Student: The target is Cas2, a CRISPR-associated endoribonuclease from Thermoplasmatales, possibly one domain of it, with this sequence: MWIVLTYDINEKRVNSIRKICALYLIRVQNSVFLGEIGWANLRILRDKLKDKIIESEDSIQFFILRDEKLVRRIKLGVSYEFSNII
The binder is a 93-residue minibinder, and the starting design reads: HKKKLKKILKKFEKWLKKLKKAEKIFNKLPPLPDQAKQRQIIEMILKAAFQIASAIKDLIKEGKAKQAQEFLEVFRILLNAAQDNVKELKANQ

Modelled complex:
Amino acid sequence: MWIVLTYDINEKRVNSIRKICALYLIRVQNSVFLGEIGWANLRILRDKLKDKIIESEDSIQFFILRDEKLVRRIKLGVSYEFSNII
Amino acid sequence: HKKKLKKILKKFEKWLKKLKKAEKIFNKLPPLPDQAKQRQIIEMILKAAFQIASAIKDLIKEGKAKQAQEFLEVFRILLNAAQDNVKELKANQ
């Protein structure tokens, strides 16, 4: 499945977040990563990012693209109704 | 919610036209060997953007304004990425 990852991270932590994202995805713009990933690696990526952010300051959004029409948004920093699916 | 869907459709059609223009510019640029990685990134962005565009079309037809708006947000991000990367590729030739 394809993922668009966007983020707004404090400059003190942003390089660490970029290094983690680059293990799984390709940076396509300043605050945007894109790539194909499996569910297991997506879970690992989410957990690594969750460990590094400060939820009151930082924001990360995952847009999950499938071959069908369904796209899901998952947000770190603020929990939404879809966070339990991963 | 018909008025909200009409606004979403208007933005989507405008941005889709810009995406197709960026694709045409990209396809006219010669594939130079030292730019292969940069071209692969643009191809990835365009593929993802057109898949999102297809999803937006279906969500608008289904009357799902909230979901269509979320996809439109990601579509704009991918459009901006496509335009910036194509402009950079062209400038390096």
């Amino acid at each position: 499945m394809w993922i668009v990852l966007t983020y707004d991270i404090n400059e003190k932590r942003v390089n660490s977040i970029r290094k983690i994202c680059a293990l799984y995805l390709i940076r396509v713009q300043n605050s945007v990563f894109l790539g194909e990933i499996g569910w297991a690696n997506l879970r690992i990526l989410r957990d690594k990012l969750k460990d590094k952010i400060i939820e009151s300051e930082d924001s990360i959004q995952f847009f999950i693209l499938r071959d069908e029409k369904l796209v899901r948004r998952i947000k770190l920093g603020v929990s939404y109704e879809f966070s339990n699916i991963i | 919610h018909k008025k909200k869907l009409k606004k979403i459709l208007k933005k989507f059609e405008k941005w889709l036209k810009k995406l197709k223009k960026a694709e045409k510019i990209f396809n006219k640029l010669p594939p130079l060997p030292d730019q292969a990685k940069q071209r692969q990134i643009i191809e990835m962005i365009l593929k993802a953007a057109f898949q999102i565009a297809s999803a937006i079309k279906d969500l608008i037809k289904e009357g799902k304004a909230k979901q269509a708006q979320e996809f439109l947000e990601v579509f704009r991000i991918l459009l901006n990425a496509a335009q910036d990367n194509v402009k950079e590729l062209k400038a390096n030739q």
Where do the two meet?

Tutor: Mostly on the target's strands, where W2, V4, I26, V28, V32, L34, F63 and L65 offer a greasy surface. Near it lie the polar Q29 and the positive K69 and R73. The binder answers with two helices. From helix 2, I41, M44, I45, A48 and I52 cover nonpolar residues, while E62 pairs with the target's K69. From helix 3, F71, V74, I77 and L78 add nonpolar contacts, E73 pairs with R73, and D84 and N85 hydrogen-bond at Q29 and the V28 backbone. Keep in mind that every pose and ranking here is a computer model's opinion of the interface; none of it was measured in a lab.

Student: The first round makes two changes, P33E in a loop and L46I in helix 2. What do the old residues do?

Tutor: Neither P33 nor L46 has a steady contact with the target. The round ranks about level with the starting design, which stays the incumbent. E33 and I46 don't reach the target either, which probably explains why so little moves. The binder's F71 does pick up the target's F63.

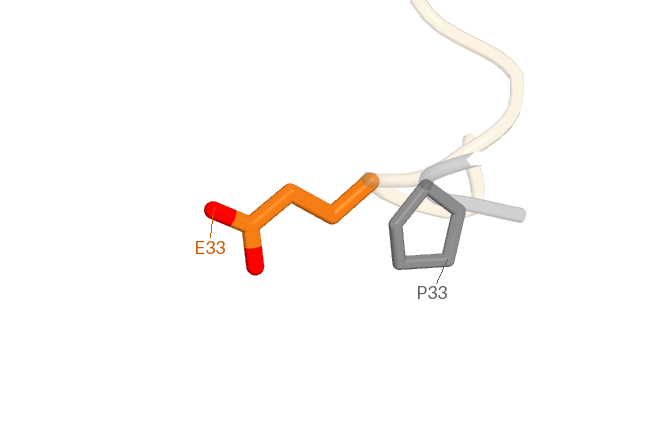
Close-up of P33E, with the old side chain in gray and the new one in orange; no target residue is close enough to be drawn in blue. Dashes in these pictures mark polar contacts in a single prediction; a bond that most other predictions lack is treated as absent in the text.

Student: Next come M44W and A55Q, both in helix 2.

Tutor: M44 sits against the target's W2, I26 and L34, while A55 only grazes K69. With both changes, the complex ranks worse, and the incumbent stays. The model no longer settles on a pose it trusts, so there are no new contacts to read. Tryptophan's bulk may not suit the space methionine fills, but A55Q came along too, so the blame can't be assigned.

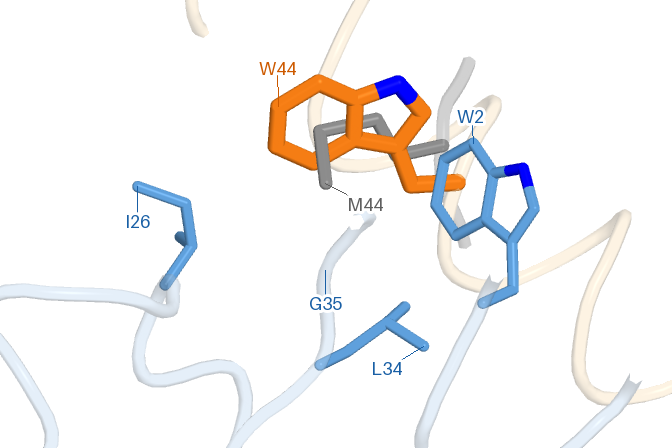
Close-up of M44W, with the target's W2, I26, L34 and G35.

Student: What about M44L, paired with N80D in helix 3?

Tutor: M44 has the same three nonpolar neighbors, and N80 lightly touches the target's Q29. By the model, this version is about as likely to bind as the incumbent, which is kept. L44 rests on W2, I26 and L34 just as methionine did, and D80 still only brushes Q29. Leucine is nonpolar and similar in size, so it is presumably a fair substitute.

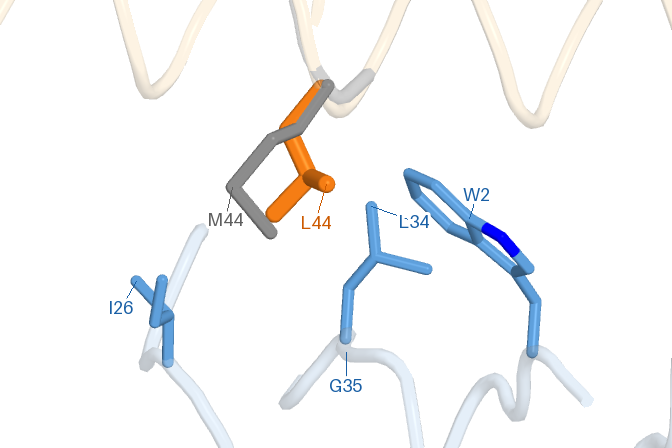
Close-up of M44L, with the target's W2, I26, L34 and G35.

Student: The next round changes W15E in helix 1 and A48V in helix 2.

Tutor: W15 has no steady target contact, and A48 lies against the target's L34. The modelled interaction gets stronger, so both changes are carried forward in a new incumbent. E15 still doesn't touch the target, while V48 now packs against W2. Elsewhere, the binder's F71 reaches K69, and E73 and I77 reach F63. Valine's extra nonpolar bulk may help at W2, though the round doesn't separate it from W15E.

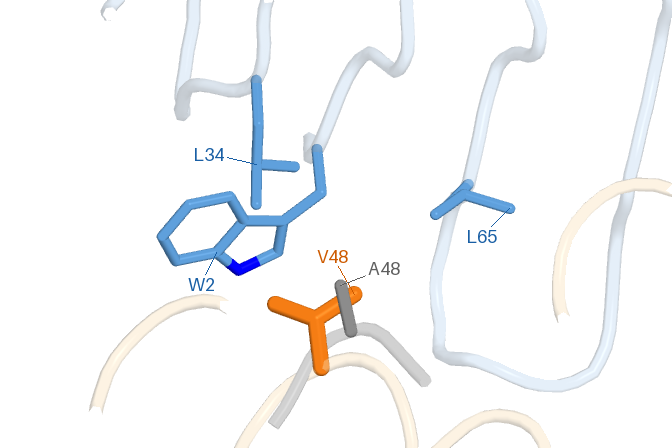
Close-up of A48V, with the target's W2, L34 and L65.

Student: Now four changes at once: I45L in helix 2, with E70Y, L78K and D84S in helix 3.

Tutor: I45 covers the target's V28, L78 covers V4, and D84 hydrogen-bonds to Q29; E70 has no steady contact. Together the changes are predicted to destabilize the complex badly, and the incumbent stands. The model gives no trustworthy pose. L78K puts a charge where a nonpolar side chain met V4, a likely contributor, but nothing here isolates it.

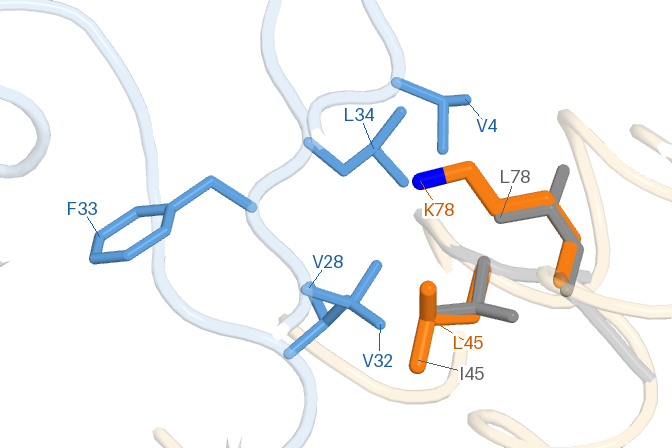
Close-up of L78K and I45L, laid onto the earlier design's pose, with the target's V4, V28, V32, F33 and L34.

Student: Then M44A and A55L, both in helix 2.

Tutor: M44 still packs against the target's W2, I26 and L34, and A55 lightly touches E68 and K69. The pair ranks worse, so the incumbent remains. A44 keeps only a faint touch on L34, and L55 grazes R66. Alanine is probably too small to fill methionine's place, though A55L may also matter.

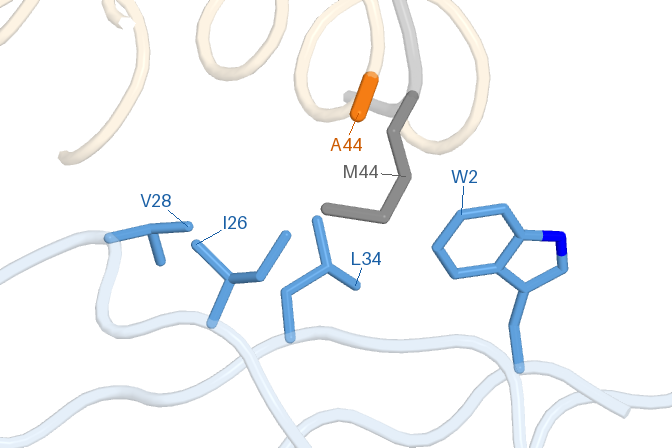
Close-up of M44A, with the target's W2, I26, V28 and L34.

Student: Next, L78F and A81K, both in helix 3.

Tutor: L78 meets the target's V4, and A81 sits against Q29. This version is far less likely to bind, by the model, and is dropped. No confident arrangement emerges, so the new contacts are unknown. Both new side chains are larger, and crowding is a reasonable suspicion, but the changes can't be told apart.

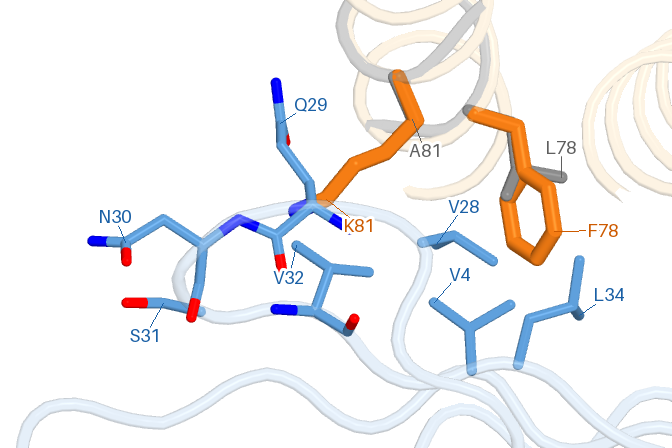
Close-up of A81K and L78F, laid onto the earlier design's pose, with the target's V4, V28, Q29, N30, S31, V32 and L34.

Student: M44Q and N80Y come next.

Tutor: In helix 2, M44 holds the target's W2, I26 and L34; in helix 3, N80 lightly touches Q29. The modelled interaction weakens, and the incumbent is unchanged. Q44 stays near the same three residues but only brushes them, and Y80 does no more at Q29 than asparagine did. The binder's A81 gains V28. Glutamine's polarity probably suits that greasy patch poorly, with N80Y as a possible partner in the loss.

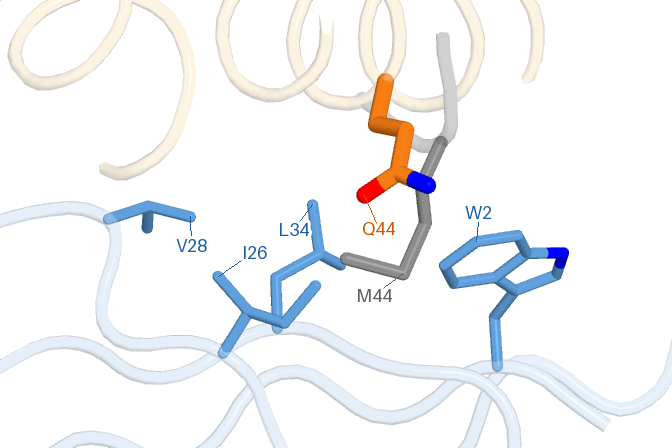
Close-up of M44Q, with the target's W2, I26, V28 and L34.

Student: And I45F with A81H?

Tutor: I45, in helix 2, covers the target's V28; A81, in helix 3, lies against Q29. The round ranks far worse than the incumbent, which is retained. Again the model offers no pose worth reading. Each new side chain carries a bulkier ring, which may not fit, but either change could be responsible.

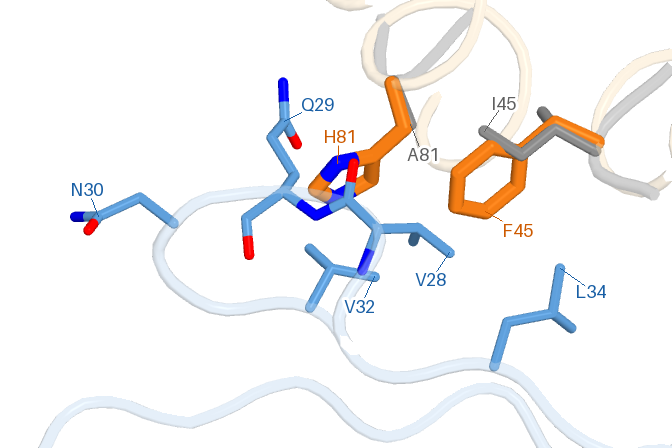
Close-up of A81H and I45F, laid onto the earlier design's pose, with the target's V28, Q29, N30, V32 and L34.

Student: The next changes are Q51E in helix 2 and E70W in helix 3.

Tutor: Q51 packs against the target's E68, and E70 has no steady contact. The complex is predicted to be less stable, so the incumbent holds. W70 does gain F63, V71 and R73, while E51 loses E68. Two acids repel, so Q51E may hurt there, but the contacts don't settle why the tryptophan's gains fail to pay off.

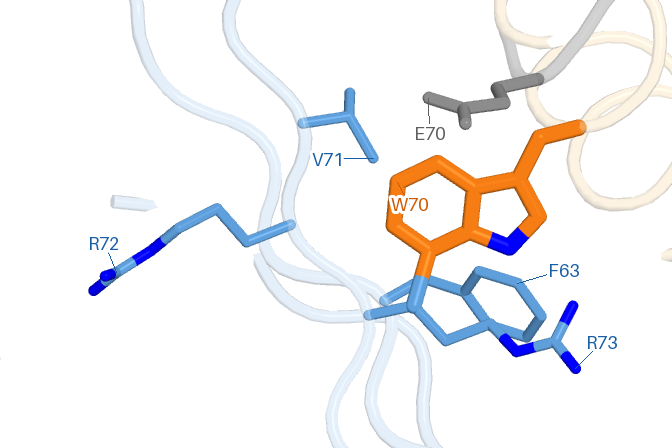
Close-up of E70W, with the target's F63, V71, R72 and R73.

Student: Now K66E and F71S, both in helix 3.

Tutor: K66 has no steady target contact, whereas F71 lies across the target's E68, K69, L70 and V71. This round ranks better, and both changes enter a new incumbent. S71 merely grazes L70, E66 touches nothing steadily, and the binder's A55 now packs against K69. On contacts alone, losing F71 looks like a cost, so they don't explain the gain.

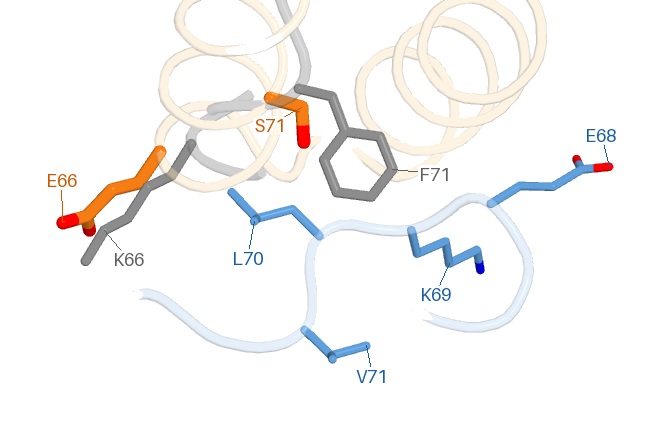
Close-up of F71S and K66E, with the target's E68, K69, L70 and V71.

Student: Four changes follow: I41K and V48A in helix 2, E73D and D84N in helix 3.

Tutor: I41 packs against the target's I26 and V28, and V48 against W2 and L34. E73 pairs with R73 and touches F63, though it sits near the target's acidic E81. D84 hydrogen-bonds to Q29. The set ranks worse, and the incumbent stays. K41 keeps both neighbors and N84 keeps its hydrogen bond, but A48 loses W2 and D73 loses steady contact altogether. Aspartate is shorter than glutamate, so it may fall short of R73; the share of each change remains open.

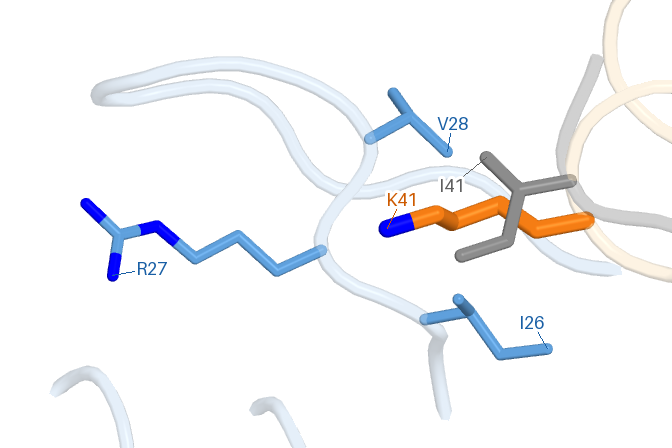
Close-up of I41K, with the target's I26, R27 and V28.

Student: Next, M44F in helix 2 and A81L in helix 3.

Tutor: M44 touches the target's W2, I26 and L34; A81 touches V28 and Q29. By the model, binding becomes far less likely, and the incumbent is kept. There is no reliable pose to inspect. Both replacements are nonpolar, so polarity isn't the obvious problem; added size may be, at one position or both.

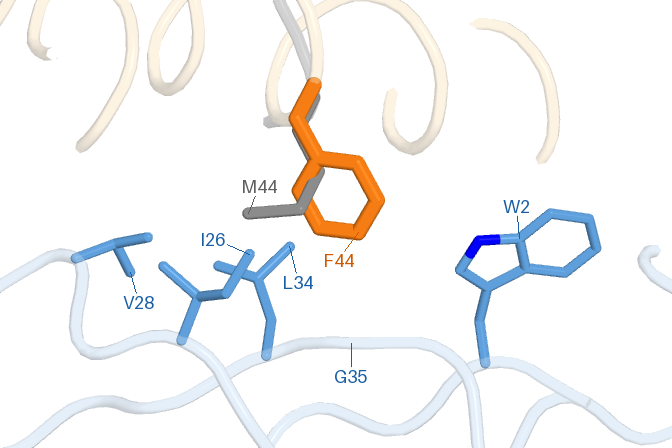
Close-up of M44F, with the target's W2, I26, V28, L34 and G35.

Student: Then I45L in helix 2, with E73H, V74T and I77M in helix 3.

Tutor: I45 covers the target's V28. E73 pairs with R73 and touches F63, V74 packs against V4 and F63, and I77 against T6, V32 and F63. The changes are predicted to destabilize the complex severely, so the incumbent stands. The binder shifts on the target: L45 meets V28 and L34, H73 hydrogen-bonds to D8, T74 hydrogen-bonds to Q61 and keeps F63, and M77 makes only faint contacts. The binder's M44 also leaves I26 and L34. Losing the E73 charge pair may contribute, but four changes came together.

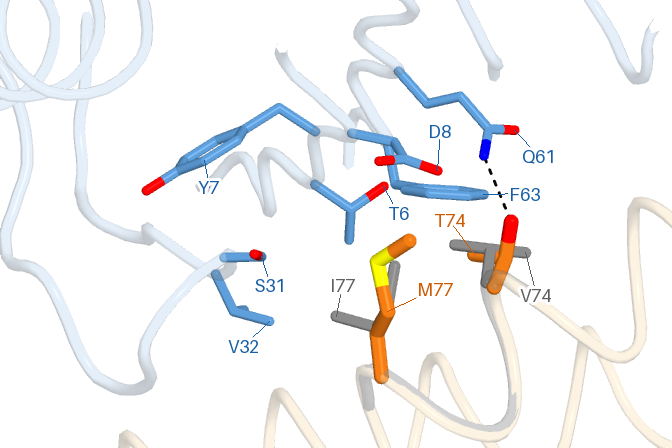
Close-up of I77M and V74T, with the old binder laid onto the new pose and the target's T6, Y7, D8, S31, V32, Q61 and F63.

Student: I41F, Q51E, S54P and A55L are next, all in helix 2.

Tutor: I41 packs against the target's I26 and V28, Q51 against E68, and A55 against K69; S54 has no steady contact. The modelled interaction becomes much weaker, and the incumbent survives. F41 keeps I26 but loses V28, E51 loses E68, P54 makes no steady contact, and L55 still holds K69. Proline tends to disrupt helices, so S54P is a plausible culprit, though not an isolated one.

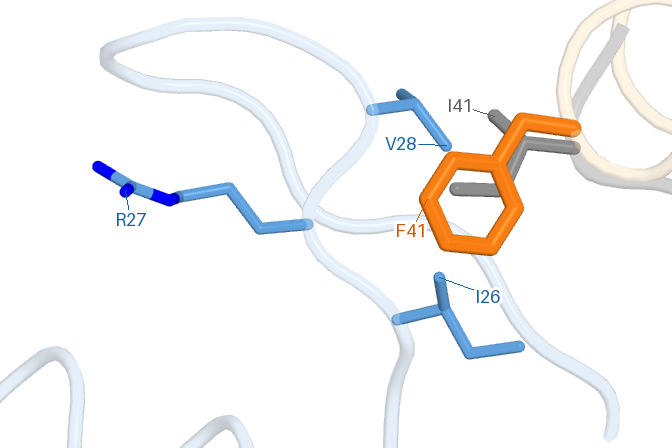
Close-up of I41F, with the target's I26, R27 and V28.

Student: What happens with K47L in helix 2 and A81Y in helix 3?

Tutor: K47 has no steady target contact in this incumbent, while A81 packs against the target's V28 and Q29. The pair ranks far worse and is set aside. The model commits to no pose. Tyrosine is much larger than alanine and may crowd that spot, although K47L can't be cleared.

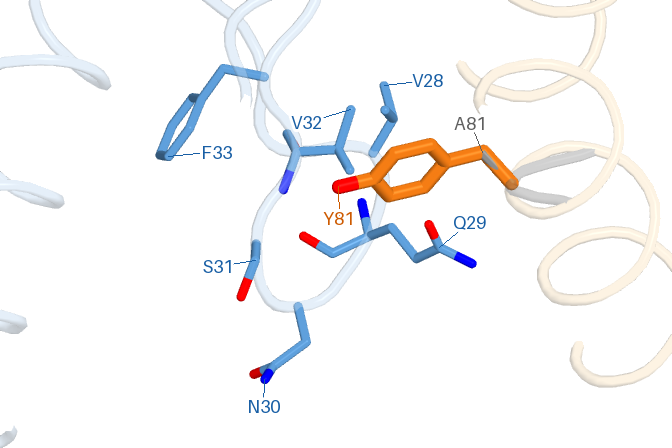
Close-up of A81Y, laid onto the earlier design's pose, with the target's V28, Q29, N30, S31, V32 and F33.

Student: The next round has H1N, L29Y and P30G in loops, plus E70L in helix 3.

Tutor: The three loop residues have no steady target contact; E70 packs against the target's R73. The round is predicted to stabilize the complex, and all four changes join a new incumbent. The loop replacements still don't touch the target, but L70 reaches F63, V71 and R73. The binder's D58 and E62 both form salt bridges with K69, while Q51 lets go of E68. Nonpolar leucine plausibly suits F63 and V71, but the loop changes may share the credit.

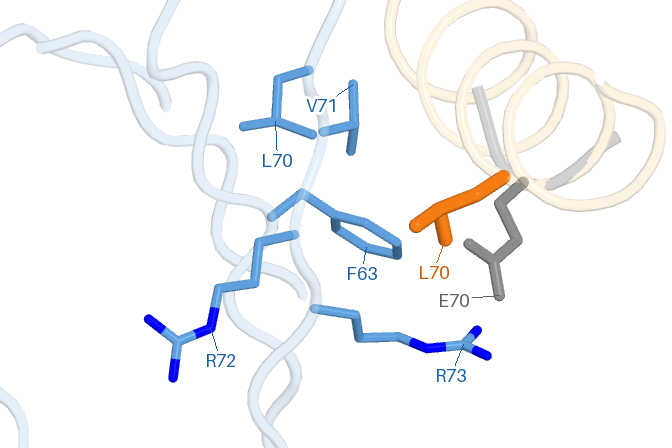
Close-up of E70L, with the target's F63, L70, V71, R72 and R73.

Student: Where does that leave the design?

Tutor: That incumbent is the best overall, ranking far better than the start, with a confidently predicted interface. It carries H1N, W15E, L29Y, P30G, A48V, K66E, E70L and F71S: NKKKLKKILKKFEKELKKLKKAEKIFNKYGPLPDQAKQRQIIEMILKVAFQIASAIKDLIKEGKAEQAQLSLEVFRILLNAAQDNVKELKANQ

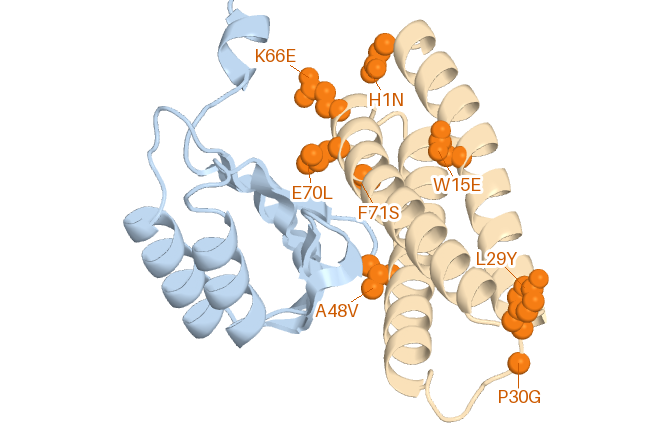
The whole final complex, with the target in pale blue, the binder in pale orange and the side chains that differ from the start as orange spheres.

Student: So what does this target want from a binder?

Tutor: The predictions favor a nonpolar core of medium-sized side chains. At 44, methionine or leucine serves the target's W2, I26 and L34; alanine, glutamine, tryptophan and phenylalanine all appear in losing rounds. Isoleucine at 41 and 45, valine at 48 and 74, isoleucine at 77 and leucine at 78 complete that surface. Leucine at 70 looks useful beside F63 and V71, whereas tryptophan there lost in company with Q51E.

Around that core, the model favors acids facing the target's basic residues: D58 and E62 toward K69, E73 toward R73. D84 and N85 supply hydrogen bonds near Q29 and V28. Position 81 seems to want a small residue, since lysine, histidine, leucine and tyrosine all sat in rounds that fell far behind, though never alone.

Avoid, then, oversized side chains at 44 and 81, and be wary of proline within helix 2. Don't simply count contacts, either: the round with F71S gave up several and still ranked better. Because every round combined changes, these are leanings to test, not rules.